Antibody Fv design against a Caldibacillus debilis sporulation protein

A phenylalanine on a beta strand, with a methionine and an isoleucine nearby and a pair of acidic loop residues a little earlier in the chain, marks this site on the YlmC/YmxH family sporulation protein of Caldibacillus debilis.

Target sequence: MYFFQLQAKEIINMTDGRRLGVVVDLDIEPESGKIKSLIVRKRFSLRNRKDGKEEYVIPWSGILKIGEDVLFVRLNDGGKRKI

Starting Fv: VH: EVQLQESGPSLVKPSQTLSLTCSVTGDVDFNMIWSWIRKFPGNKLEYMGYINYLGRTAYHPSLKSRISITRDTSKNQYYLQLNSVTTEDTATYYCASLREGVWGAGTTVTVSS VL: DIVLTQSPATLSVTPGDSVSLSCRASQSILIALHWYQQKSHESPRLLIKYAKSLMSGIPSRFSGSGSGTDFTLSINSVETEDFGMYFCQQSLEHPRTFGGGTKLEIK

Here is the predicted structure of the unmutated complex.
Amino acid sequence: MYFFQLQAKEIINMTDGRRLGVVVDLDIEPESGKIKSLIVRKRFSLRNRKDGKEEYVIPWSGILKIGEDVLFVRLNDGGKRKI
Amino acid sequence: EVQLQESGPSLVKPSQTLSLTCSVTGDVDFNMIWSWIRKFPGNKLEYMGYINYLGRTAYHPSLKSRISITRDTSKNQYYLQLNSVTTEDTATYYCASLREGVWGAGTTVTVSS
Amino acid sequence: DIVLTQSPATLSVTPGDSVSLSCRASQSILIALHWYQQKSHESPRLLIKYAKSLMSGIPSRFSGSGSGTDFTLSINSVETEDFGMYFCQQSLEHPRTFGGGTKLEIK
Repeated sequence: MYFFQLQAKEIINMTDGRRLGVVVDLDIEPESGKIKSLIVRKRFSLRNRKDGKEEYVIPWSGILKIGEDVLFVRLNDGGKRKI
Repeated sequence: EVQLQESGPSLVKPSQTLSLTCSVTGDVDFNMIWSWIRKFPGNKLEYMGYINYLGRTAYHPSLKSRISITRDTSKNQYYLQLNSVTTEDTATYYCASLREGVWGAGTTVTVSS
Repeated sequence: DIVLTQSPATLSVTPGDSVSLSCRASQSILIALHWYQQKSHESPRLLIKYAKSLMSGIPSRFSGSGSGTDFTLSINSVETEDFGMYFCQQSLEHPRTFGGGTKLEIK
């Protein structure tokens, strides 16, 4: 799976159905090359970045299902952070 | 927000190819996915397929041999071709943004001799 | 294909009644279930995404619930503008499929 395909998916919190946004960055562990976390923001629109200040750090282990156009996650408390 | 409008012939003869155009305006994001859906007489809806931002398509298995979805991104236009139509292809055809759930007004196509 | 079964096929009510519309999936679709409204001579309107997330501009009298295989759309105090067709749609697996619809009509 290419990163651009991952960025196309909508990130949904399984417990409440909240639309968390889309993947904007990855936290990669350099020694192993494994993806540690997804960095997710509510908006990806390049035309308007006003709503992109809230971001979620979602551990790879927090992914419950990888679908064609959706990625279901379970947020733990403290997964949300403001920039 | 996006706006979608379908256009094409309202009457197509059996065995011909049905060709429709979806014209998209408004606040279009590069990663939007464009789909075609049809509603048969009797209110049955069928998801026909989509084209994504990479130009990759996915089609309903029952249509796979007859359907083609293409695009012209410079025009924000998305095209449906359905080959070898029969009277059972008579329906109202919609284009829609897949994830946003915004639909066009629809265009009714009758397949009749 | 995932089959979505909506019930009842027709629901006749008086404005002010509260109603529930059912959608049942042939296999688990997690929360990948969406609700549309279609009035006569209009395009479908997305009401709810992912079982319970109300779309912007949709009145708060609409709500959704459920997960897995059983889903419900509820309308608290039906208004005259609410009459029409209601469809559920799943997006977990290809091909995406729709339910057969429920017609909400005036009694």

Every complex described here is a model, and every outcome is a prediction drawn from it, not a measurement. Binder residues carry H: or L: for the heavy or light chain, and target residues have no prefix. Numbering is sequential along each chain and follows no antibody scheme.

In the starting model, the light chain covers Phe72, Met14 and Ile12 and forms salt bridges with Glu10 and Asp69, while the heavy chain reaches Phe4, Ala8, Phe44, Arg47 and Glu68. Each step is made on, and compared with, the best design so far, called the baseline. Mutations carry forward only when a step becomes the baseline.

Step 1. L:Ala32 to Leu, in CDR-L1, is expected to hurt. The alanine rests its methyl group against Phe72, and with leucine the complex cannot be modeled reliably. There may be too little room beside the ring for a larger side chain.

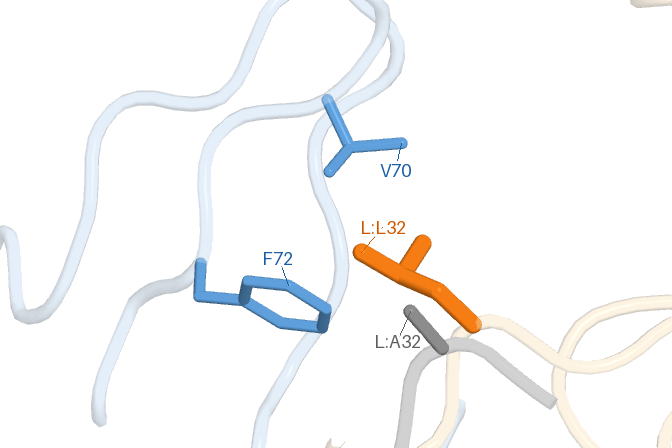
L:Ala32 to Leu beside Val70 and Phe72, with the old side chain in gray, the new one in orange and target residues in blue. Each close-up shows one of several predicted models, with close polar atoms joined by dashes; some don't hold up in repeat predictions, and the text doesn't count them.

Step 2. L:His94 to Arg, in CDR-L3, is expected to make little difference. Histidine only grazes Glu68, whereas arginine lies against it and forms a salt bridge. The charges match, but the new contact brings no clear predicted gain, and histidine stays.

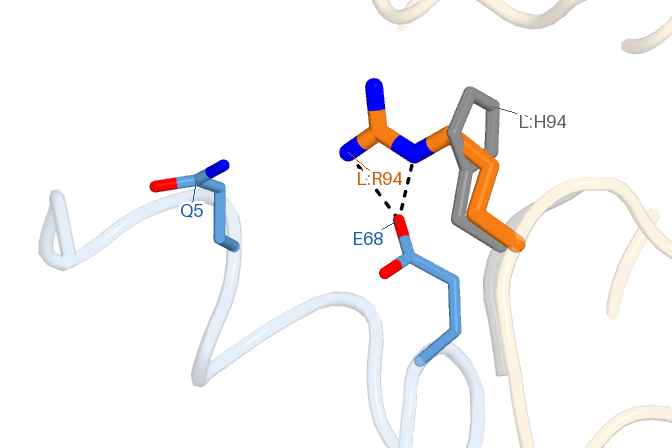
L:His94 to Arg near Gln5 and Glu68, with the old binder laid onto the new pose.

Step 3. Together, H:Asp27 to Pro, H:Tyr50 to Leu and L:Leu92 to Phe are expected to hurt. In the baseline, the CDR-H1 aspartate pairs with Arg47, the CDR-H2 tyrosine hydrogen-bonds to Glu68, and the CDR-L3 leucine touches Lys65 and Phe72. The mutations remove two polar partners and add bulk near Phe72, but the variant has no dependable pose and the blame cannot be divided.

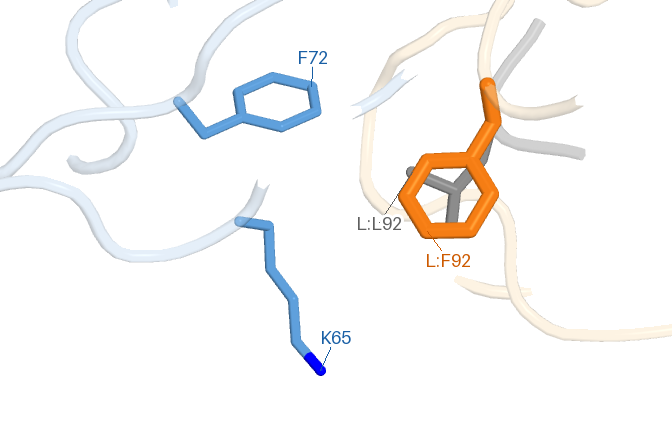
L:Leu92 to Phe beside Lys65 and Phe72.

Step 4. Changing L:Ala32 to Trp is expected to hurt. A large indole replaces the methyl on Phe72, and no trustworthy binding arrangement emerges. As with leucine, crowding is a plausible cause.

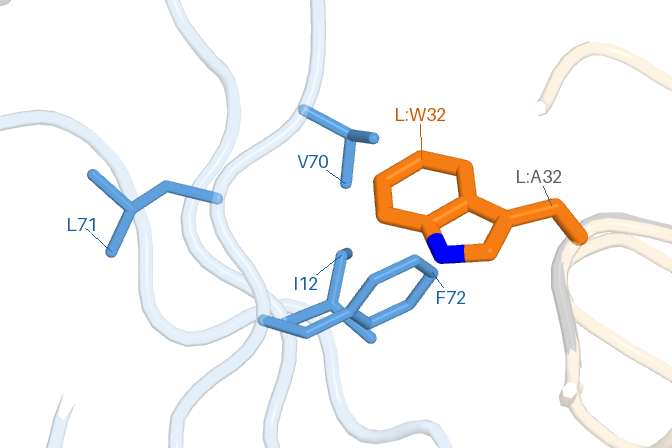
L:Ala32 to Trp near Ile12, Val70 and Phe72, with the variant laid onto the earlier pose.

Step 5. H:Leu54 to Arg in CDR-H2, with L:Lys52 to Met in CDR-L2, is expected to help, and both enter the baseline. The positions keep their partners, Phe4 and Asp16 respectively, while the salt bridge from H:Asp27 to Arg47 disappears. Arginine can sit favorably against an aromatic ring, but the contacts do not explain the gain or show which mutation supplies it.

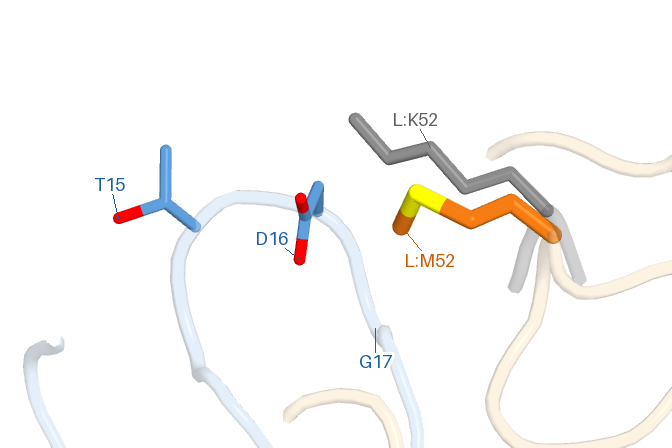
L:Lys52 to Met beside Thr15, Asp16 and Gly17.

Step 6. L:Lys49 to Tyr with L:Tyr50 to Lys is expected to hurt badly. The framework lysine forms a salt bridge with Glu10, and the CDR-L2 tyrosine hydrogen-bonds to that same residue while contacting Ile12, Arg19, Val70 and Phe72. After the exchange, the Fv cannot be placed with confidence. Lysine seems a poor substitute for a ring on this largely nonpolar surface, although both mutations may contribute.

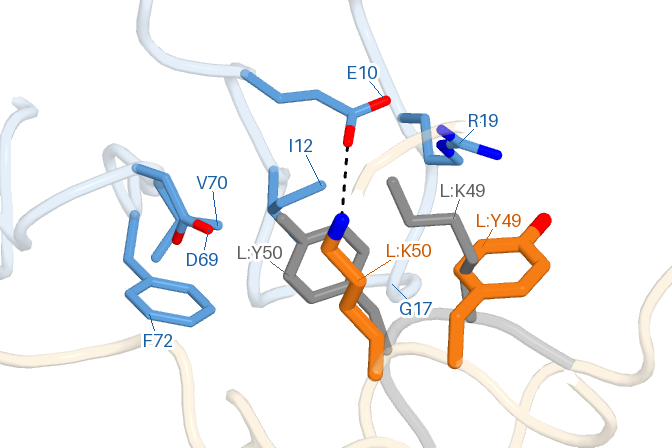
L:Lys49 to Tyr and L:Tyr50 to Lys near Glu10, Ile12, Arg19, Val70 and Phe72.

Step 7. L:His94 to Arg, tried on the current baseline, is expected to help and is kept. Where histidine hardly reaches Glu68, arginine lies against it and forms salt bridges with both Glu68 and Asp69. In step 2 it engages only Glu68, so reaching the second carboxylate may explain why the same mutation fares differently in this background.

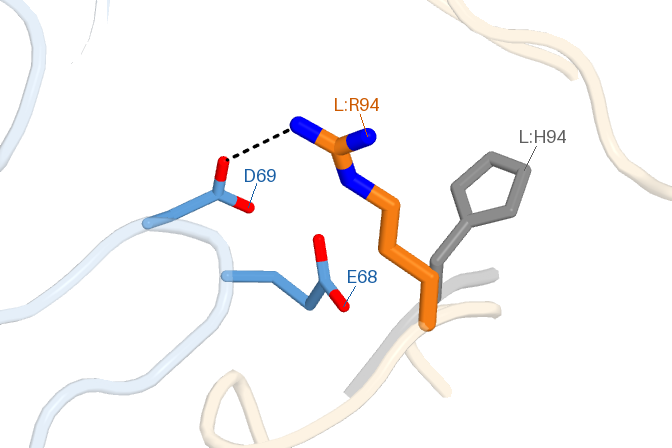
L:His94 to Arg beside Glu68 and Asp69.

Step 8. The pairing of H:Phe30 to Leu, in CDR-H1, and L:Ala32 to Glu is expected to hurt. Neither heavy-chain side chain makes a lasting contact here. The glutamate still touches Phe72, setting a charge against a nonpolar ring, which is probably costly. Elsewhere, H:Arg54 leaves Phe4 and H:Arg99 approaches the like charge of Arg43, so the cause may be shared.

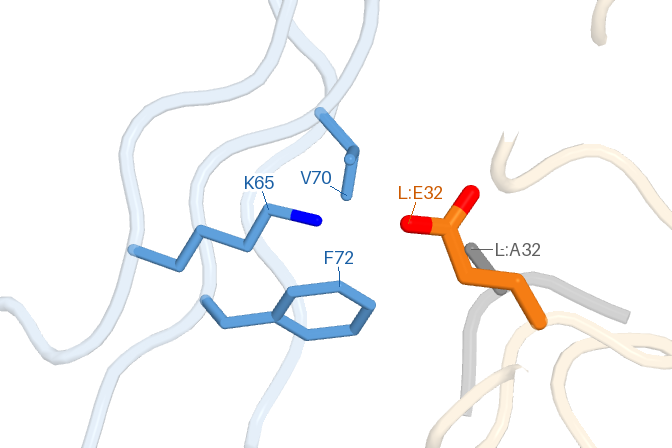
L:Ala32 to Glu near Lys65, Val70 and Phe72.

Step 9. Little change is expected from H:Tyr53 to His, in CDR-H2, with L:Leu92 to Asn. The first gives up only a faint contact with Phe4. The second trades packing against Lys65 and Phe72, and a backbone hydrogen bond with Glu68, for a hydrogen bond to Lys65, while L:Ala32 slips off Phe72. The new bond may offset the losses; neither mutation is kept.

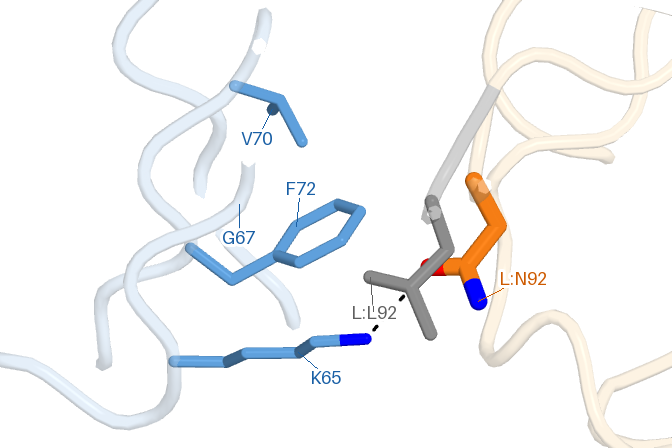
L:Leu92 to Asn near Lys65, Gly67, Val70 and Phe72.

Step 10. L:Arg96 to Tyr, in CDR-L3, is expected to help greatly and joins the baseline. A salt bridge with Asp69 gives way to a hydrogen bond and packing against the same residue, and H:Tyr50 now packs there too. With L:Arg94 already supplying a positive charge, a ring that both covers the aspartate and donates a hydrogen bond may suit it better than a second arginine.

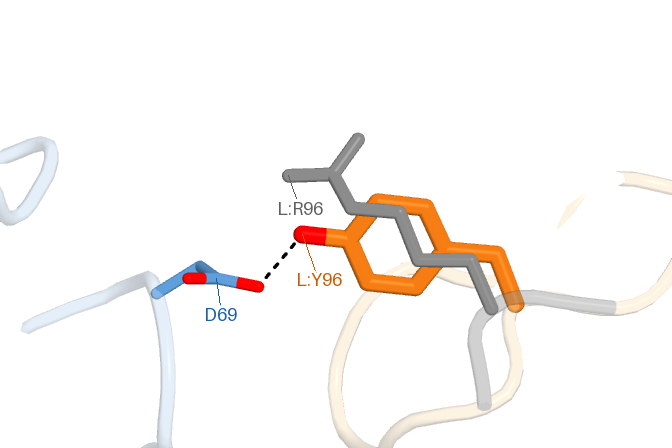
L:Arg96 to Tyr beside Asp69.

Step 11. In combination, L:Ile31 to Leu, L:Leu92 to Glu and L:Tyr96 to Glu are expected to hurt severely. In CDR-L1, L:Leu31 keeps Met14 but loses Phe72. L:Glu92 gains a salt bridge with Lys65, yet L:Glu96 makes no lasting contact, and H:Tyr50 also releases Asp69. Repulsion from the acidic loop is a likely contributor, though no mutation is isolated.

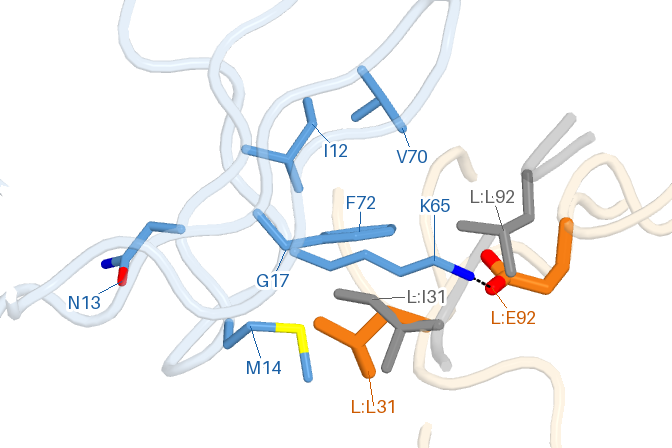
L:Ile31 to Leu and L:Leu92 to Glu near Met14, Lys65 and Phe72.

Step 12. H:Met32 to Asp, H:Arg54 to Tyr and L:Ile31 to Leu are expected to hurt as a set. The CDR-H1 aspartate loses methionine's marginal contact with Arg43, the tyrosine keeps Phe4 and adds a hydrogen bond to Gln7, and the leucine retains Met14 and Phe72. These local changes look harmless. The cost may lie elsewhere, since H:Arg99 and L:Tyr50 stop packing against Glu10 and H:Arg99 moves near Arg43.

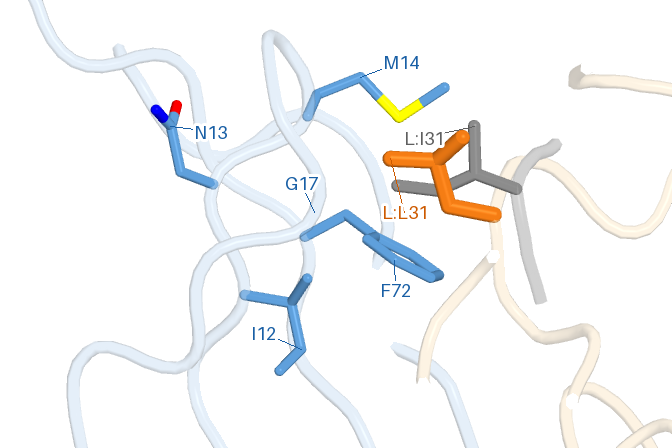
L:Ile31 to Leu near Ile12, Met14 and Phe72.

Step 13. H:Met32 to Phe with H:Arg99 to Lys, in CDR-H3, is expected to hurt. Methionine brushes Arg43, and phenylalanine finds no stable partner. Lysine preserves the contact with Glu10 and the hydrogen bond to the Ala8 backbone but drops the one to Asp69. Arginine's branched head may span partners that a single amine cannot, although the phenylalanine could also matter.

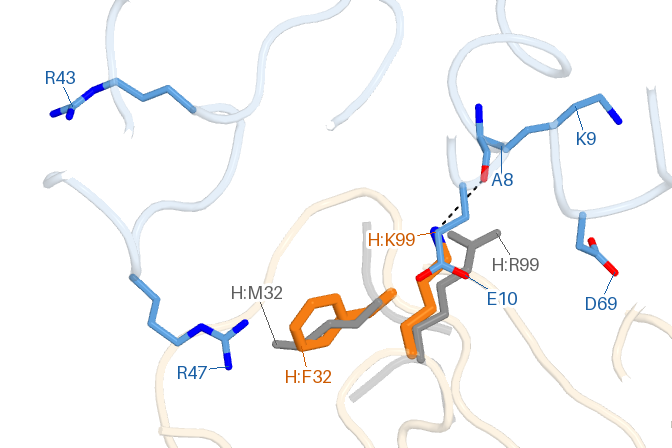
H:Arg99 to Lys and H:Met32 to Phe near Ala8, Glu10, Arg43 and Asp69.

Step 14. Together, H:Ile33 to Leu, L:Ser53 to Ala and L:Glu93 to Arg are expected to help, and all become part of the baseline. The CDR-L2 alanine settles against Gly17, which serine only skims. The CDR-H1 position stays off the target, and the CDR-L3 position remains at the fringe of Glu68, where reversing the charge may ease repulsion. H:Asn31 also gains a hydrogen bond to Arg19, and H:Arg99 a salt bridge with Glu10. No single mutation can take the credit.

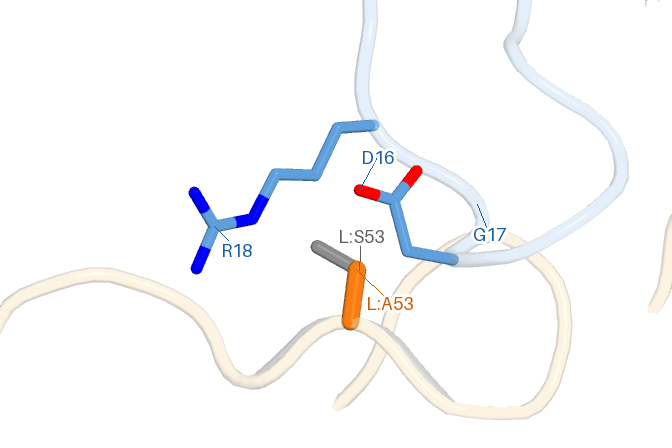
L:Ser53 to Ala beside Asp16, Gly17 and Arg18.

Step 15. H:Asp29 to Ser and H:Asn31 to Thr, both in CDR-H1, are expected to be neutral and are not kept. Serine sheds weak contacts with Arg19 and Arg43. Threonine holds the hydrogen bond to Arg19 but loses Val22 and the Ala8 backbone, suggesting that this loop has some contacts to spare.

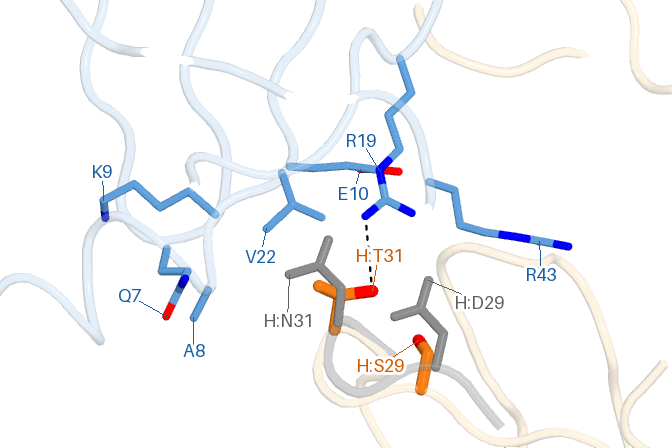
H:Asn31 to Thr and H:Asp29 to Ser near Ala8, Arg19, Val22 and Arg43.

Step 16. L:Leu30 to Ile, in CDR-L1, with L:Lys49 to Tyr is expected neither to help nor to hurt, so the baseline stands. Isoleucine covers Met14, Lys65 and Phe72 as leucine does. Tyrosine exchanges the Glu10 salt bridge for contact with Arg19. This tolerance points to the loss of L:Tyr50 as the larger problem in step 6, though the backgrounds differ.

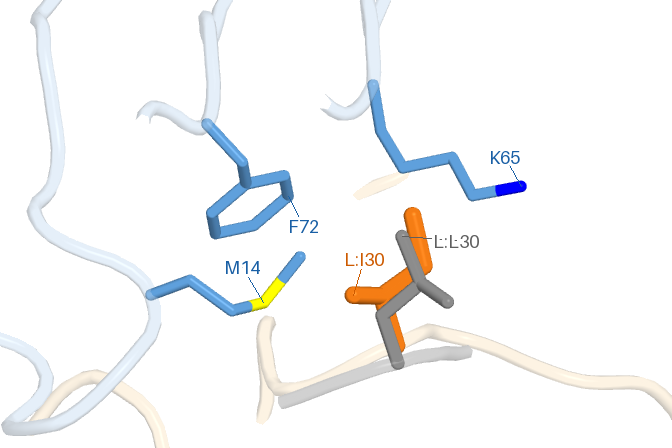
L:Leu30 to Ile beside Met14, Lys65 and Phe72.

Step 17. On its own, L:Leu92 to Pro is expected to hurt. Leucine by now only skirts Glu68, Val70 and Phe72, while proline packs against Asp69 and Val70. However, L:Ala32 loses Phe72, L:Tyr50 loses Val70, and L:Arg94 loses its backbone hydrogen bond to Glu68. Proline's constrained backbone may reshape the loop at their expense.

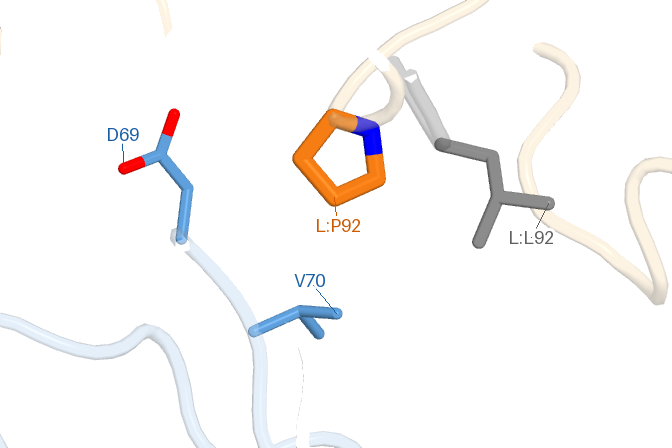
L:Leu92 to Pro near Asp69 and Val70, with the old binder laid onto the new pose.

Step 18. L:Ile31 to Val, L:Ala32 to Ser and L:Arg94 to His are jointly expected to hurt. The shorter valine keeps Phe72 but loses Met14, and the polar serine scarcely reaches Phe72. Histidine replaces both salt bridges with a hydrogen bond to Asp69, and L:Tyr96 stops packing there. Nonpolar and charged contacts thin out together, and either loss could be responsible.

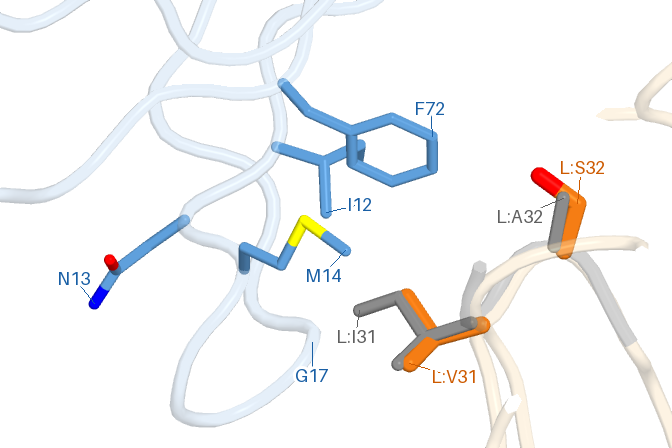
L:Ile31 to Val and L:Ala32 to Ser near Ile12, Met14 and Phe72.

The best design overall comes from step 14. It carries H:Ile33 to Leu, H:Leu54 to Arg, L:Lys52 to Met, L:Ser53 to Ala, L:Glu93 to Arg, L:His94 to Arg and L:Arg96 to Tyr. Its interface is modeled with confidence, and it is predicted to bind far better than the starting Fv.

Final Fv: VH: EVQLQESGPSLVKPSQTLSLTCSVTGDVDFNMLWSWIRKFPGNKLEYMGYINYRGRTAYHPSLKSRISITRDTSKNQYYLQLNSVTTEDTATYYCASLREGVWGAGTTVTVSS VL: DIVLTQSPATLSVTPGDSVSLSCRASQSILIALHWYQQKSHESPRLLIKYAMALMSGIPSRFSGSGSGTDFTLSINSVETEDFGMYFCQQSLRRPYTFGGGTKLEIK

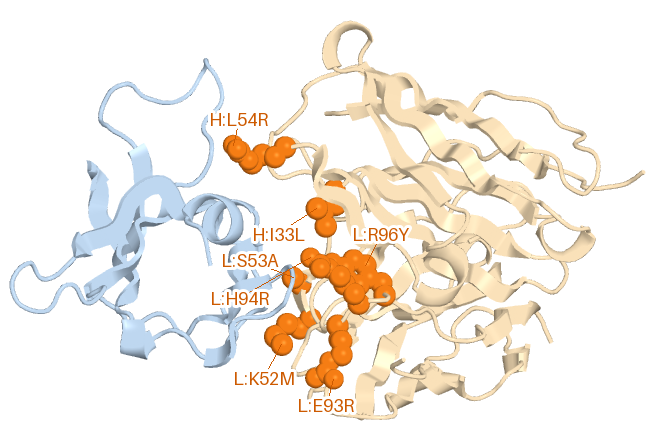
The final complex, with the target in pale blue, the binder in pale orange and side chains that differ from the start as orange spheres.

The predictions favor a close nonpolar fit around Phe72 and Met14, made by the aliphatic L:Leu30 and L:Ile31, the small L:Ala32, and the ring of L:Tyr50, which also covers Ile12 and Val70. At Glu68 and Asp69, they favor a positive charge from L:Arg94 alongside hydrogen-bonding rings from L:Tyr96 and H:Tyr50, with L:Tyr96 giving the clearest gain of any lone mutation. H:Arg99 links Ala8, Glu10 and Asp69. At the edges, H:Arg54 meets Phe4, and L:Met52 and L:Ala53 meet Asp16 and Gly17, though support for these and for H:Arg99 comes only from combined mutations.

The predictions disfavor bulk in place of L:Ala32 and proline in place of L:Leu92. Combined mutations also caution against polar replacements for L:Ala32, an acid facing Asp69, and the removal of L:Tyr50 or L:Arg94. An added salt bridge or hydrogen bond does not ensure a predicted gain, so each is best weighed against what happens to the contacts around Phe72, Glu10 and Asp69.